Designing a minibinder against a Sphingomonadales host cell attachment protein

This site asks a binder to cover a helical surface where small alanines and glycines sit among leucines and long, positively charged side chains, with acidic loops at the edges. The problem is to bury the nonpolar parts without leaving the polar groups short of partners. The target is a host cell attachment protein from Sphingomonadales, or possibly one domain of it.

Target sequence: MQLPHDTHVAVADGNRFVLFRNDGDEGLINLVDASSPDVDTTNRGGAKPEPRDLDERGHAAGVAAFLNKLVLGNEVEKLLIIADPNTLGVMRSHYHGELEKRLVGEIAKTLTNSDTSQIEQAITAA

The binder has 65 residues, folded as two helices joined by a loop.

Starting sequence: SDELEELFEQLSDEALDQFFRQLQEIRRENGGTISDEEIDQLFRQFNERLDAYYEREREKAKASQ

The two are predicted to dock like this:
């Protein structure tokens, strides 16, 4: 797919989440890190992290909640979501209507361990 | 208006923190699991809070016109 400039790219799986932004244009994707220390969902709420394998649905729900917040705060104008099918399934159930309007696509793949070049190639091929 | 944008971010961040605390508390009470209905209930409460904050920003924008 072609990806508009300034589109945010959320990459998640059952226990990880990274946020990128396309600093390039539709013909030349250039993903830069858009995560900040404030977006760390593993420790929100003041509780100790739980074992990741025991709470993948909770993690997916937390990512969706965080993305809803970003969209309603107008920090994200266009969004691409990349996650494995199970994580996407949980997230889809809880998208706010404003997120749905700004969603440019979904890619059902596990890319959280991939470097940015591999993610860019997956978006191009999609 | 920058101060109000910071307030929205603070309030929505607090709502997100409460979402995570409630999620963890439900899991603890359920022995490490959470049902789809419980997740749905958390999201209804969370999205209502976000909508309330979002609607407040819209009303302020109208009042400044």
């Amino acid at each position: 797919m072609q990806l508009p400039h300034d589109t945010h790219v959320a990459v998640a799986d059952g226990n990880r989440f990274v946020l990128f932004r396309n600093d390039g244009d539709e013909g030349l994707i250039n993903l830069v890190d858009a995560s900040s220390p404030d977006v760390d969902t593993t420790n929100r709420g003041g509780a100790k992290p739980e074992p990741r394998d025991l709470d993948e649905r909770g993690h997916a729900a937390g990512v969706a909640a965080f993305l809803n917040k970003l969209v309603l705060g107008n920090e994200v104008e266009k969004l691409l979501i990349i996650a494995d099918p199970n994580t996407l399934g949980v997230m889809r159930s809880h998208y706010h209507g404003e997120l749905e309007k700004r969603l440019v696509g979904e890619i059902a793949k596990t890319l959280t361990n991939s470097d940015t070049s591999q993610i860019e190639q997956a978006i191009t091929a999609a | 208006s920058d101060e109000l944008e910071e307030l929205f971010e603070q309030l929505s961040d607090e709502a997100l923190d409460q979402f995570f605390r409630q999620l963890q508390e439900i899991r603890r009470e359920n022995g490490g699991t959470i049902s789809d209905e419980e997740i749905d209930q958390l999201f209804r409460q969370f999205n209502e809070r976000l909508d309330a904050y979002y609607e407040r920003e819209r009303e302020k924008a109208k009042a400044s016109q």

All structures here are computed, and every binding outcome is a prediction drawn from them rather than a measurement.

At the start, binder F19, F43 and F46 gather around target A65, while binder F8, L50 and Y54 meet target L72. Binder aspartates pair with target R44, R57 and K69. Each round applies its swaps to the best design so far, called the reference.

Round 1 tries L16→R + F19→M + D40→E, and predicted binding is much weaker. In the reference, binder L16 lies against target R44, A65, F66 and K69, and binder F19 covers target A61 and A65. The variant cannot be placed reliably, though an arginine between positive side chains is a plausible culprit.

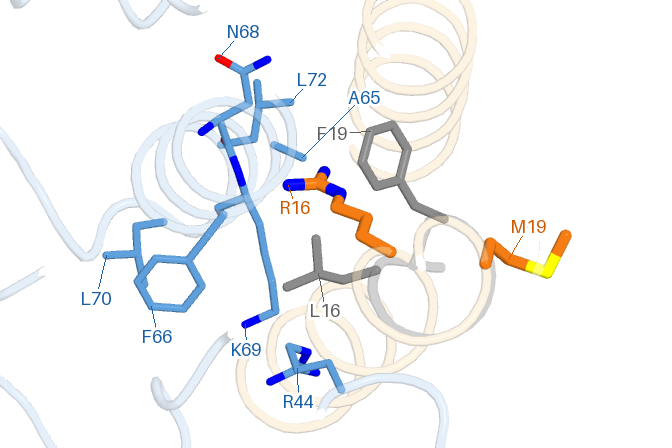
L16→R and F19→M are overlaid on the earlier pose near target R44, A65 and K69, with old side chains gray, new ones orange and target residues blue. Dashes in these pictures mark polar contacts in a single prediction; the text goes by what most predictions agree on, which may be fewer bonds.

Round 2, D13→Y + D17→H + Q24→F + R27→H, weakens predicted binding. These first-helix swaps remove salt bridges to target R44, K69 and D55. The binder shifts, bringing its Y13 against target F17, V39 and F66 and its H17 against target H59. The new packing apparently does not repay the losses.

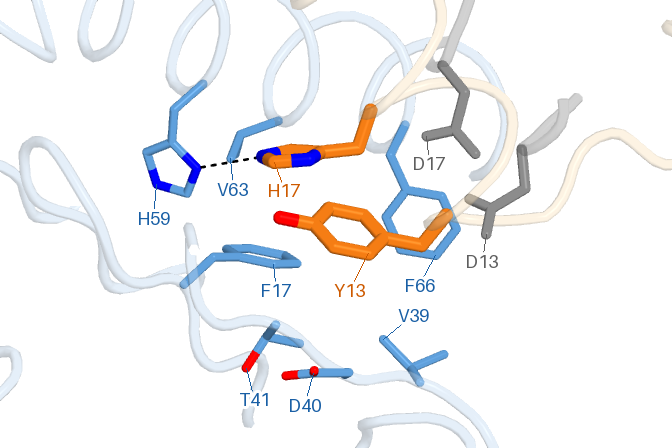
D13→Y and D17→H appear near target F17, V39, H59 and F66, with the old binder overlaid on the new pose.

With R27→Q + I34→L + D36→A in round 3, predicted binding is much stronger, and this becomes the reference. Binder Q27 trades a salt bridge with target D55 for hydrogen bonds to the backbone of target D53 and D55. In the binder's loop, L34 rests on target D55 and makes a backbone hydrogen bond to it, while binder A36 gives up the salt bridge to target R57. Binder F20, L23, Q24 and Q27 now meet target L54. A closer fit to this target loop may explain the gain, but no swap is isolated.

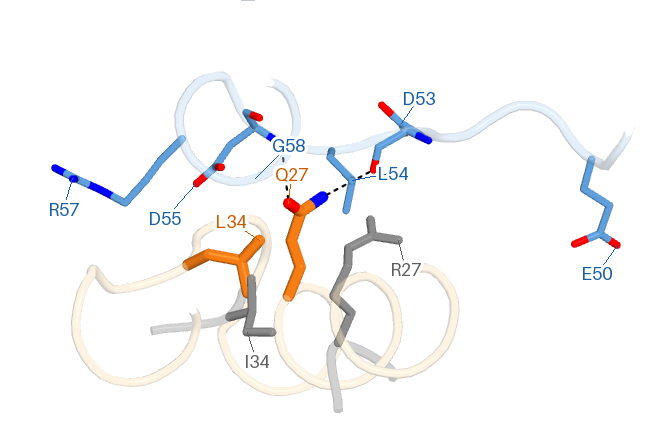
R27→Q and I34→L are shown with target D53, L54, D55 and R57.

Round 4 makes E5→R + S35→T and leaves predicted binding about the same, so neither is kept. Binder position 5 has no lasting contact before or after, and loop position 35 only grazes target R57.

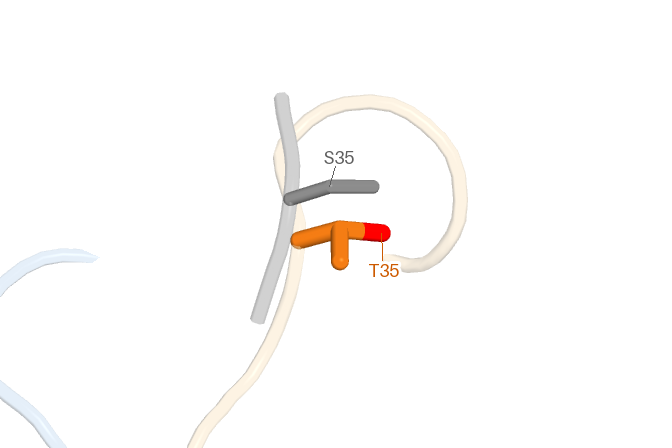
S35→T is shown with no target residue near enough to draw.

For F8→N + F46→W in round 5, predicted binding is far weaker. Binder N8 loses the phenyl ring's contact with target L72 and G73. Binder W46 stays on target A65, bonds to its backbone and reaches target K69, yet binder E9 and S12 lose that lysine. Either the missing ring or the added bulk could be responsible.

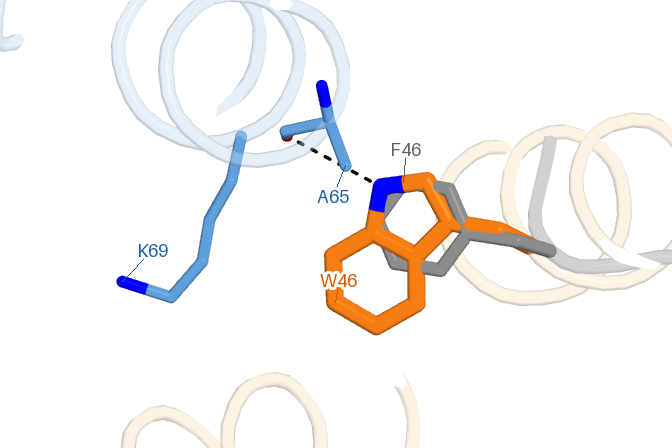
F46→W is shown beside target A65 and K69.

Round 6, E5→R + E9→M + Q24→R, makes no real difference to predicted binding and is set aside. Binder E9 pairs with target K69 but sits near the like charge of target E75, whereas M9 simply lies against E75. Losing an attraction and a repulsion together may even out. Binder position 24 keeps its contact with target L54.

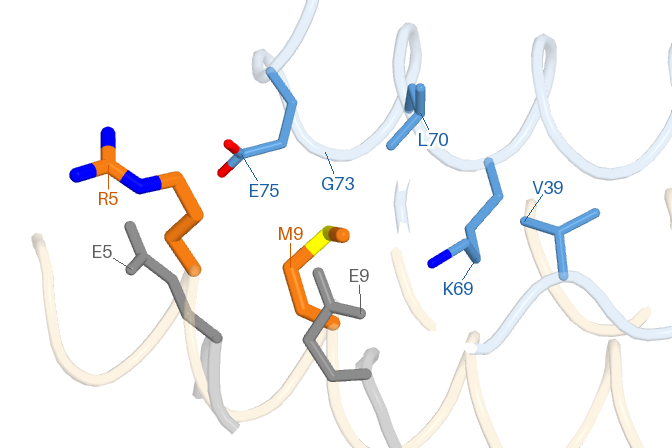
E9→M and E5→R appear near target K69, G73 and E75.

In round 7, Q27→R + D51→E gives much weaker predicted binding. Binder R27 keeps the hydrogen bond to target D53's backbone but loses the one to D55's, while binder E51 still bonds to target H96. Glutamine can both donate and accept hydrogen bonds, which may suit this backbone better, though the longer acid could also contribute.

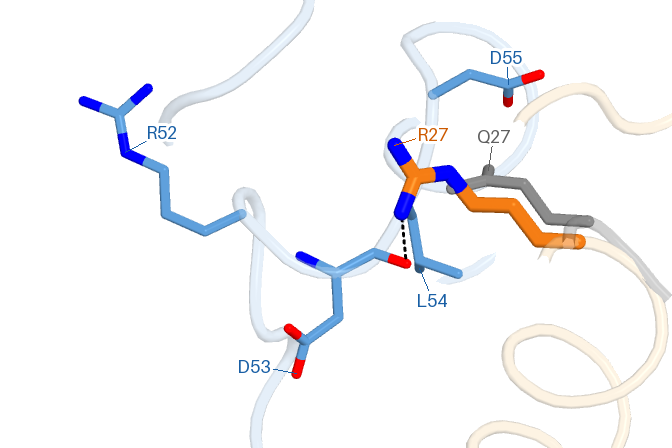
Q27→R is shown with target R52, D53, L54 and D55.

Round 8 pairs L16→I + D51→E, and predicted binding is again much weaker. Binder I16 keeps target F66 and K69 but exchanges A65 for V39, and binder F8 comes off target L72 and G73. Branching close to the backbone may unseat the first helix. D51→E is shared with the previous round, however, so it remains a suspect.

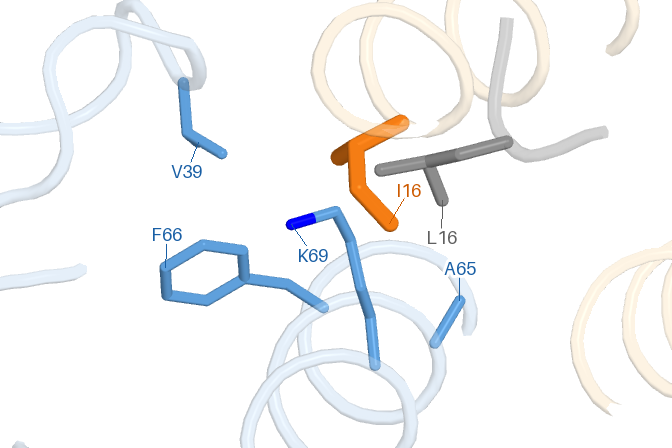
L16→I is shown among target V39, A65, F66 and K69.

D13→M + F46→R, in round 9, weakens predicted binding greatly. The swaps remove the acid that pairs with target K69 and put a charge where a ring covered target A65. Both look costly beside a lysine, but there is no dependable model of this complex to confirm it.

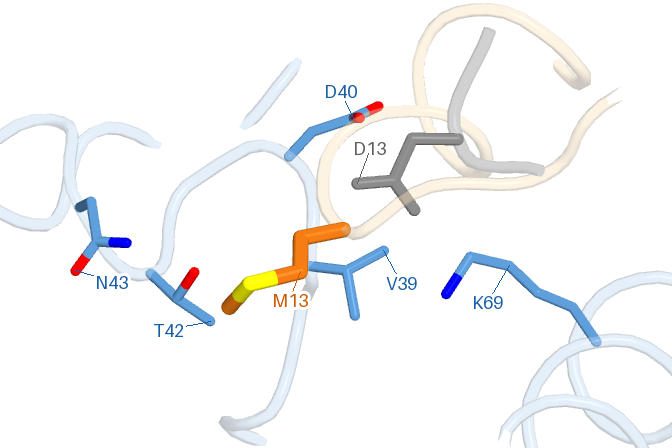
D13→M is overlaid on the earlier pose near target V39, N43 and K69.

Round 10 tests F8→Q + T33→I, and predicted binding is weaker. Binder position 33 skims target D55 either way, while position 8 again loses target L72 and G73. Replacing the ring with a polar amide is the likelier cause.

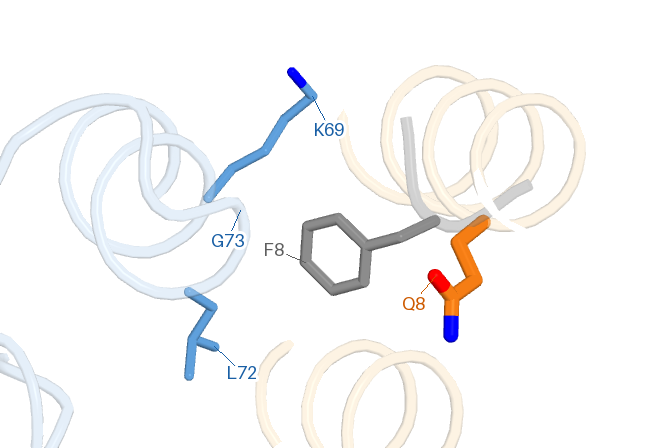
F8→Q is shown near target K69, L72 and G73.

After S35→T + E57→M in round 11, predicted binding is stronger, and both swaps enter the reference. Binder T35 still only brushes target R57, and binder M57 comes just within reach of target L72, where the glutamate had no stable contact. Round 4 hints that threonine does little, which would point to the methionine, but such light contacts do not explain the gain.

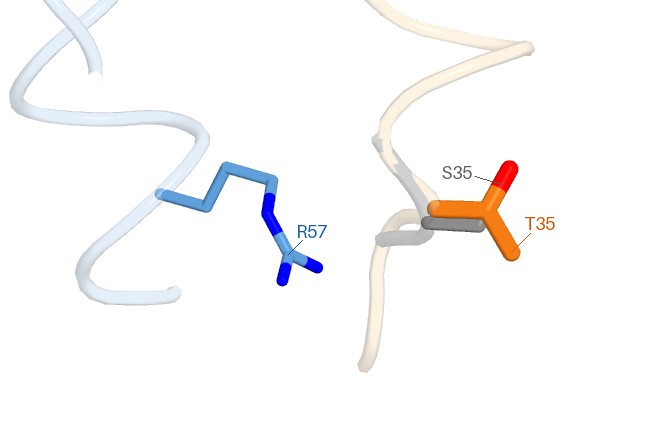
S35→T is shown beside target R57.

Round 12 combines F8→L + Q24→R + F43→W + L50→Y, with much weaker predicted binding. Binder L8 fails to hold target L72 and G73, binder W43 loses target A61 and A64, and binder Y50 loses target N68. Binder R24 adds a hydrogen bond to target E50's backbone, apparently too little to offset the disturbed packing.

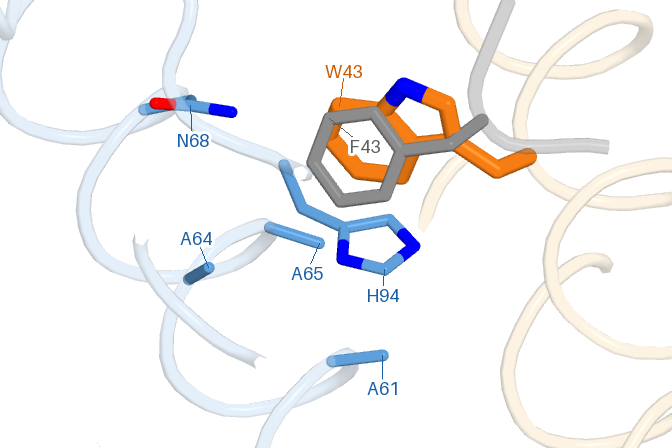
F43→W is shown with target A61, A64, A65 and H94.

In round 13, L34→R + F43→W + L50→I also leaves predicted binding far weaker. Binder R34 loses the backbone hydrogen bonds to target D55 and R57, and binder I50 loses target K69. Binder W43 bonds to target H94's backbone but leaves A61, A64 and A65, suggesting again that tryptophan fits this alanine patch poorly.

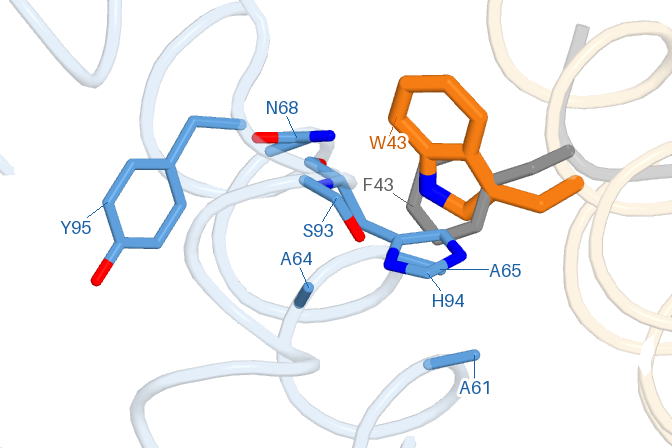
F43→W appears near target A61, A64, A65, H94 and Y95.

Round 14 brings F8→Y + L16→H + F19→M + I39→A, and predicted binding drops sharply. The original side chains form nonpolar contacts along the target helix from R57 to G73. Making several of them smaller or more polar probably erodes that strip, although the variant's placement is too uncertain to tell.

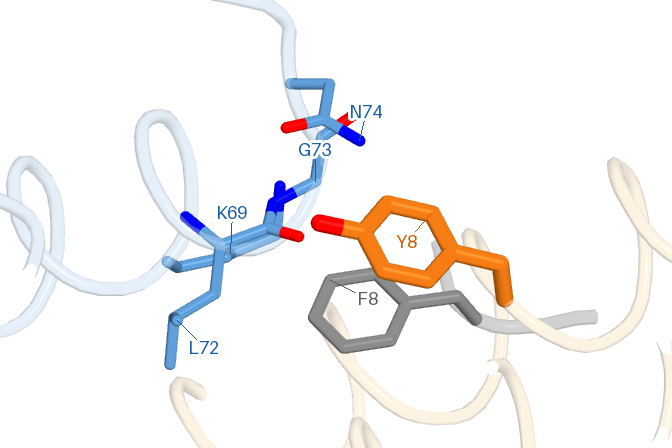
F8→Y is overlaid on the earlier pose near target L72, G73 and N74.

With L11→K + S12→A in round 15, predicted binding is essentially unchanged, and the reference stays. Binder position 11 makes no sustained contact in either form, and alanine at position 12 sits against target K69 as serine does, so the hydroxyl seems dispensable.

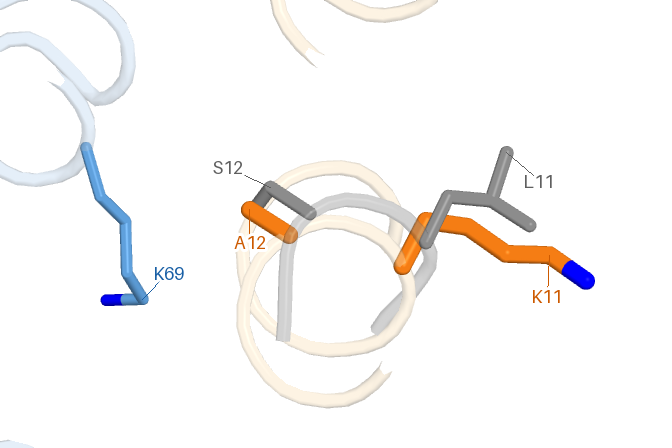
S12→A and L11→K are shown with target K69.

Round 16, E9→M + F20→L + I39→V + S64→A, strengthens predicted binding and becomes the reference. Binder M9 lies against target K69 and E75, replacing a glutamate that by now had lost its salt bridge but still faced a like charge. That may be why the result differs from round 6, though the swaps are not separated. Binder L20 only grazes target L54 and G62, where the ring was seated, binder V39 keeps target R57, and binder A64 stays clear. Elsewhere, binder E5 gains a hydrogen bond to target N74.

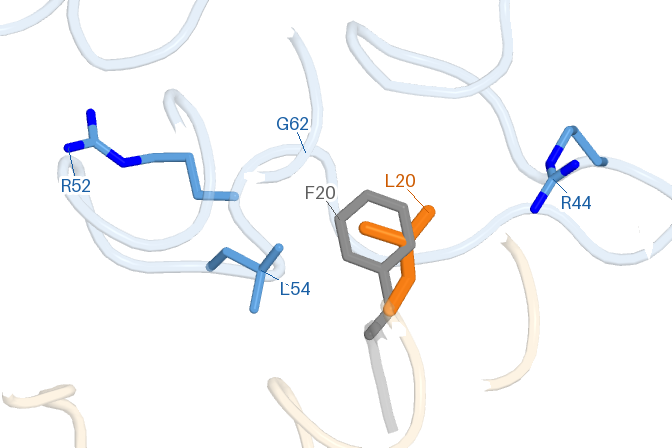
F20→L is shown among target R44, R52, L54 and G62.

Round 17 makes T33→N + L50→W, and predicted binding is much weaker. Binder position 33 remains marginal. Binder W50 keeps target K69 and L72 but loses N68, and binder N47 loses its hydrogen bond to that same asparagine. The large ring probably disrupts the local fit.

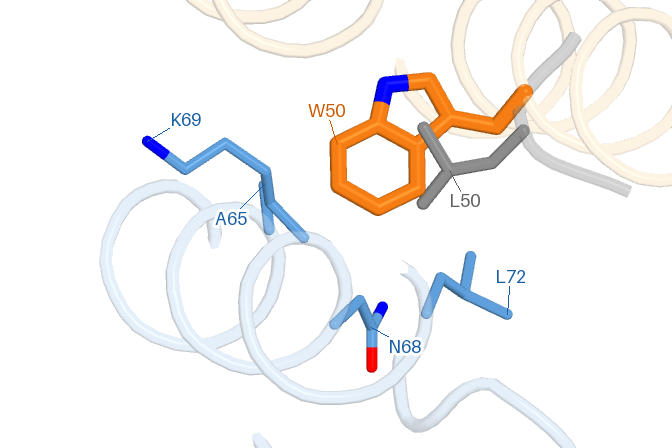
L50→W is shown with target A65, N68, K69 and L72.

The best design overall comes from round 16 and carries E9→M + F20→L + R27→Q + I34→L + S35→T + D36→A + I39→V + E57→M + S64→A. Its predicted binding is much stronger than the starting design's, and its interface is modelled with confidence.

Final sequence: SDELEELFMQLSDEALDQFLRQLQEIQRENGGTLTAEEVDQLFRQFNERLDAYYERMREKAKAAQ

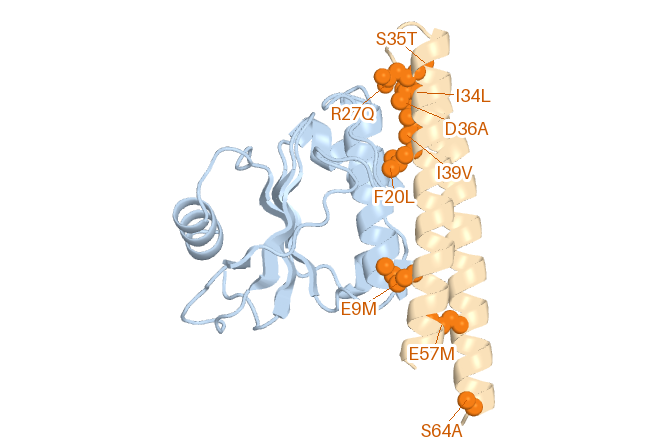
The final complex has the target in pale blue and the binder in pale orange, with side chains that differ from the start as orange spheres.

The predictions favor a closely fitted nonpolar face along the target helix: binder F8 on target L72 and G73, binder L16 on target A65, F66 and K69, binder F19, F43 and F46 over the target's alanine patch, and binder L50 against target N68, K69 and L72. Around that face they favor a binder glutamine at 27 and leucine at 34 engaging target D53 to R57, and an uncharged methionine at 9 beside target E75. They also retain binder D13 opposite target R44 and K69, and binder N47 and D51 bonded to target N68 and H96.

Since the swaps come in groups, the warnings are inferences. On the binder, the predictions argue against replacing F8, putting positive charge at 16, 34 or 46, enlarging 43, 46 or 50, and lengthening D51. Even isoleucine for leucine at 16 or 50 accompanies much weaker predicted binding, so shape appears to matter here along with hydrophobicity.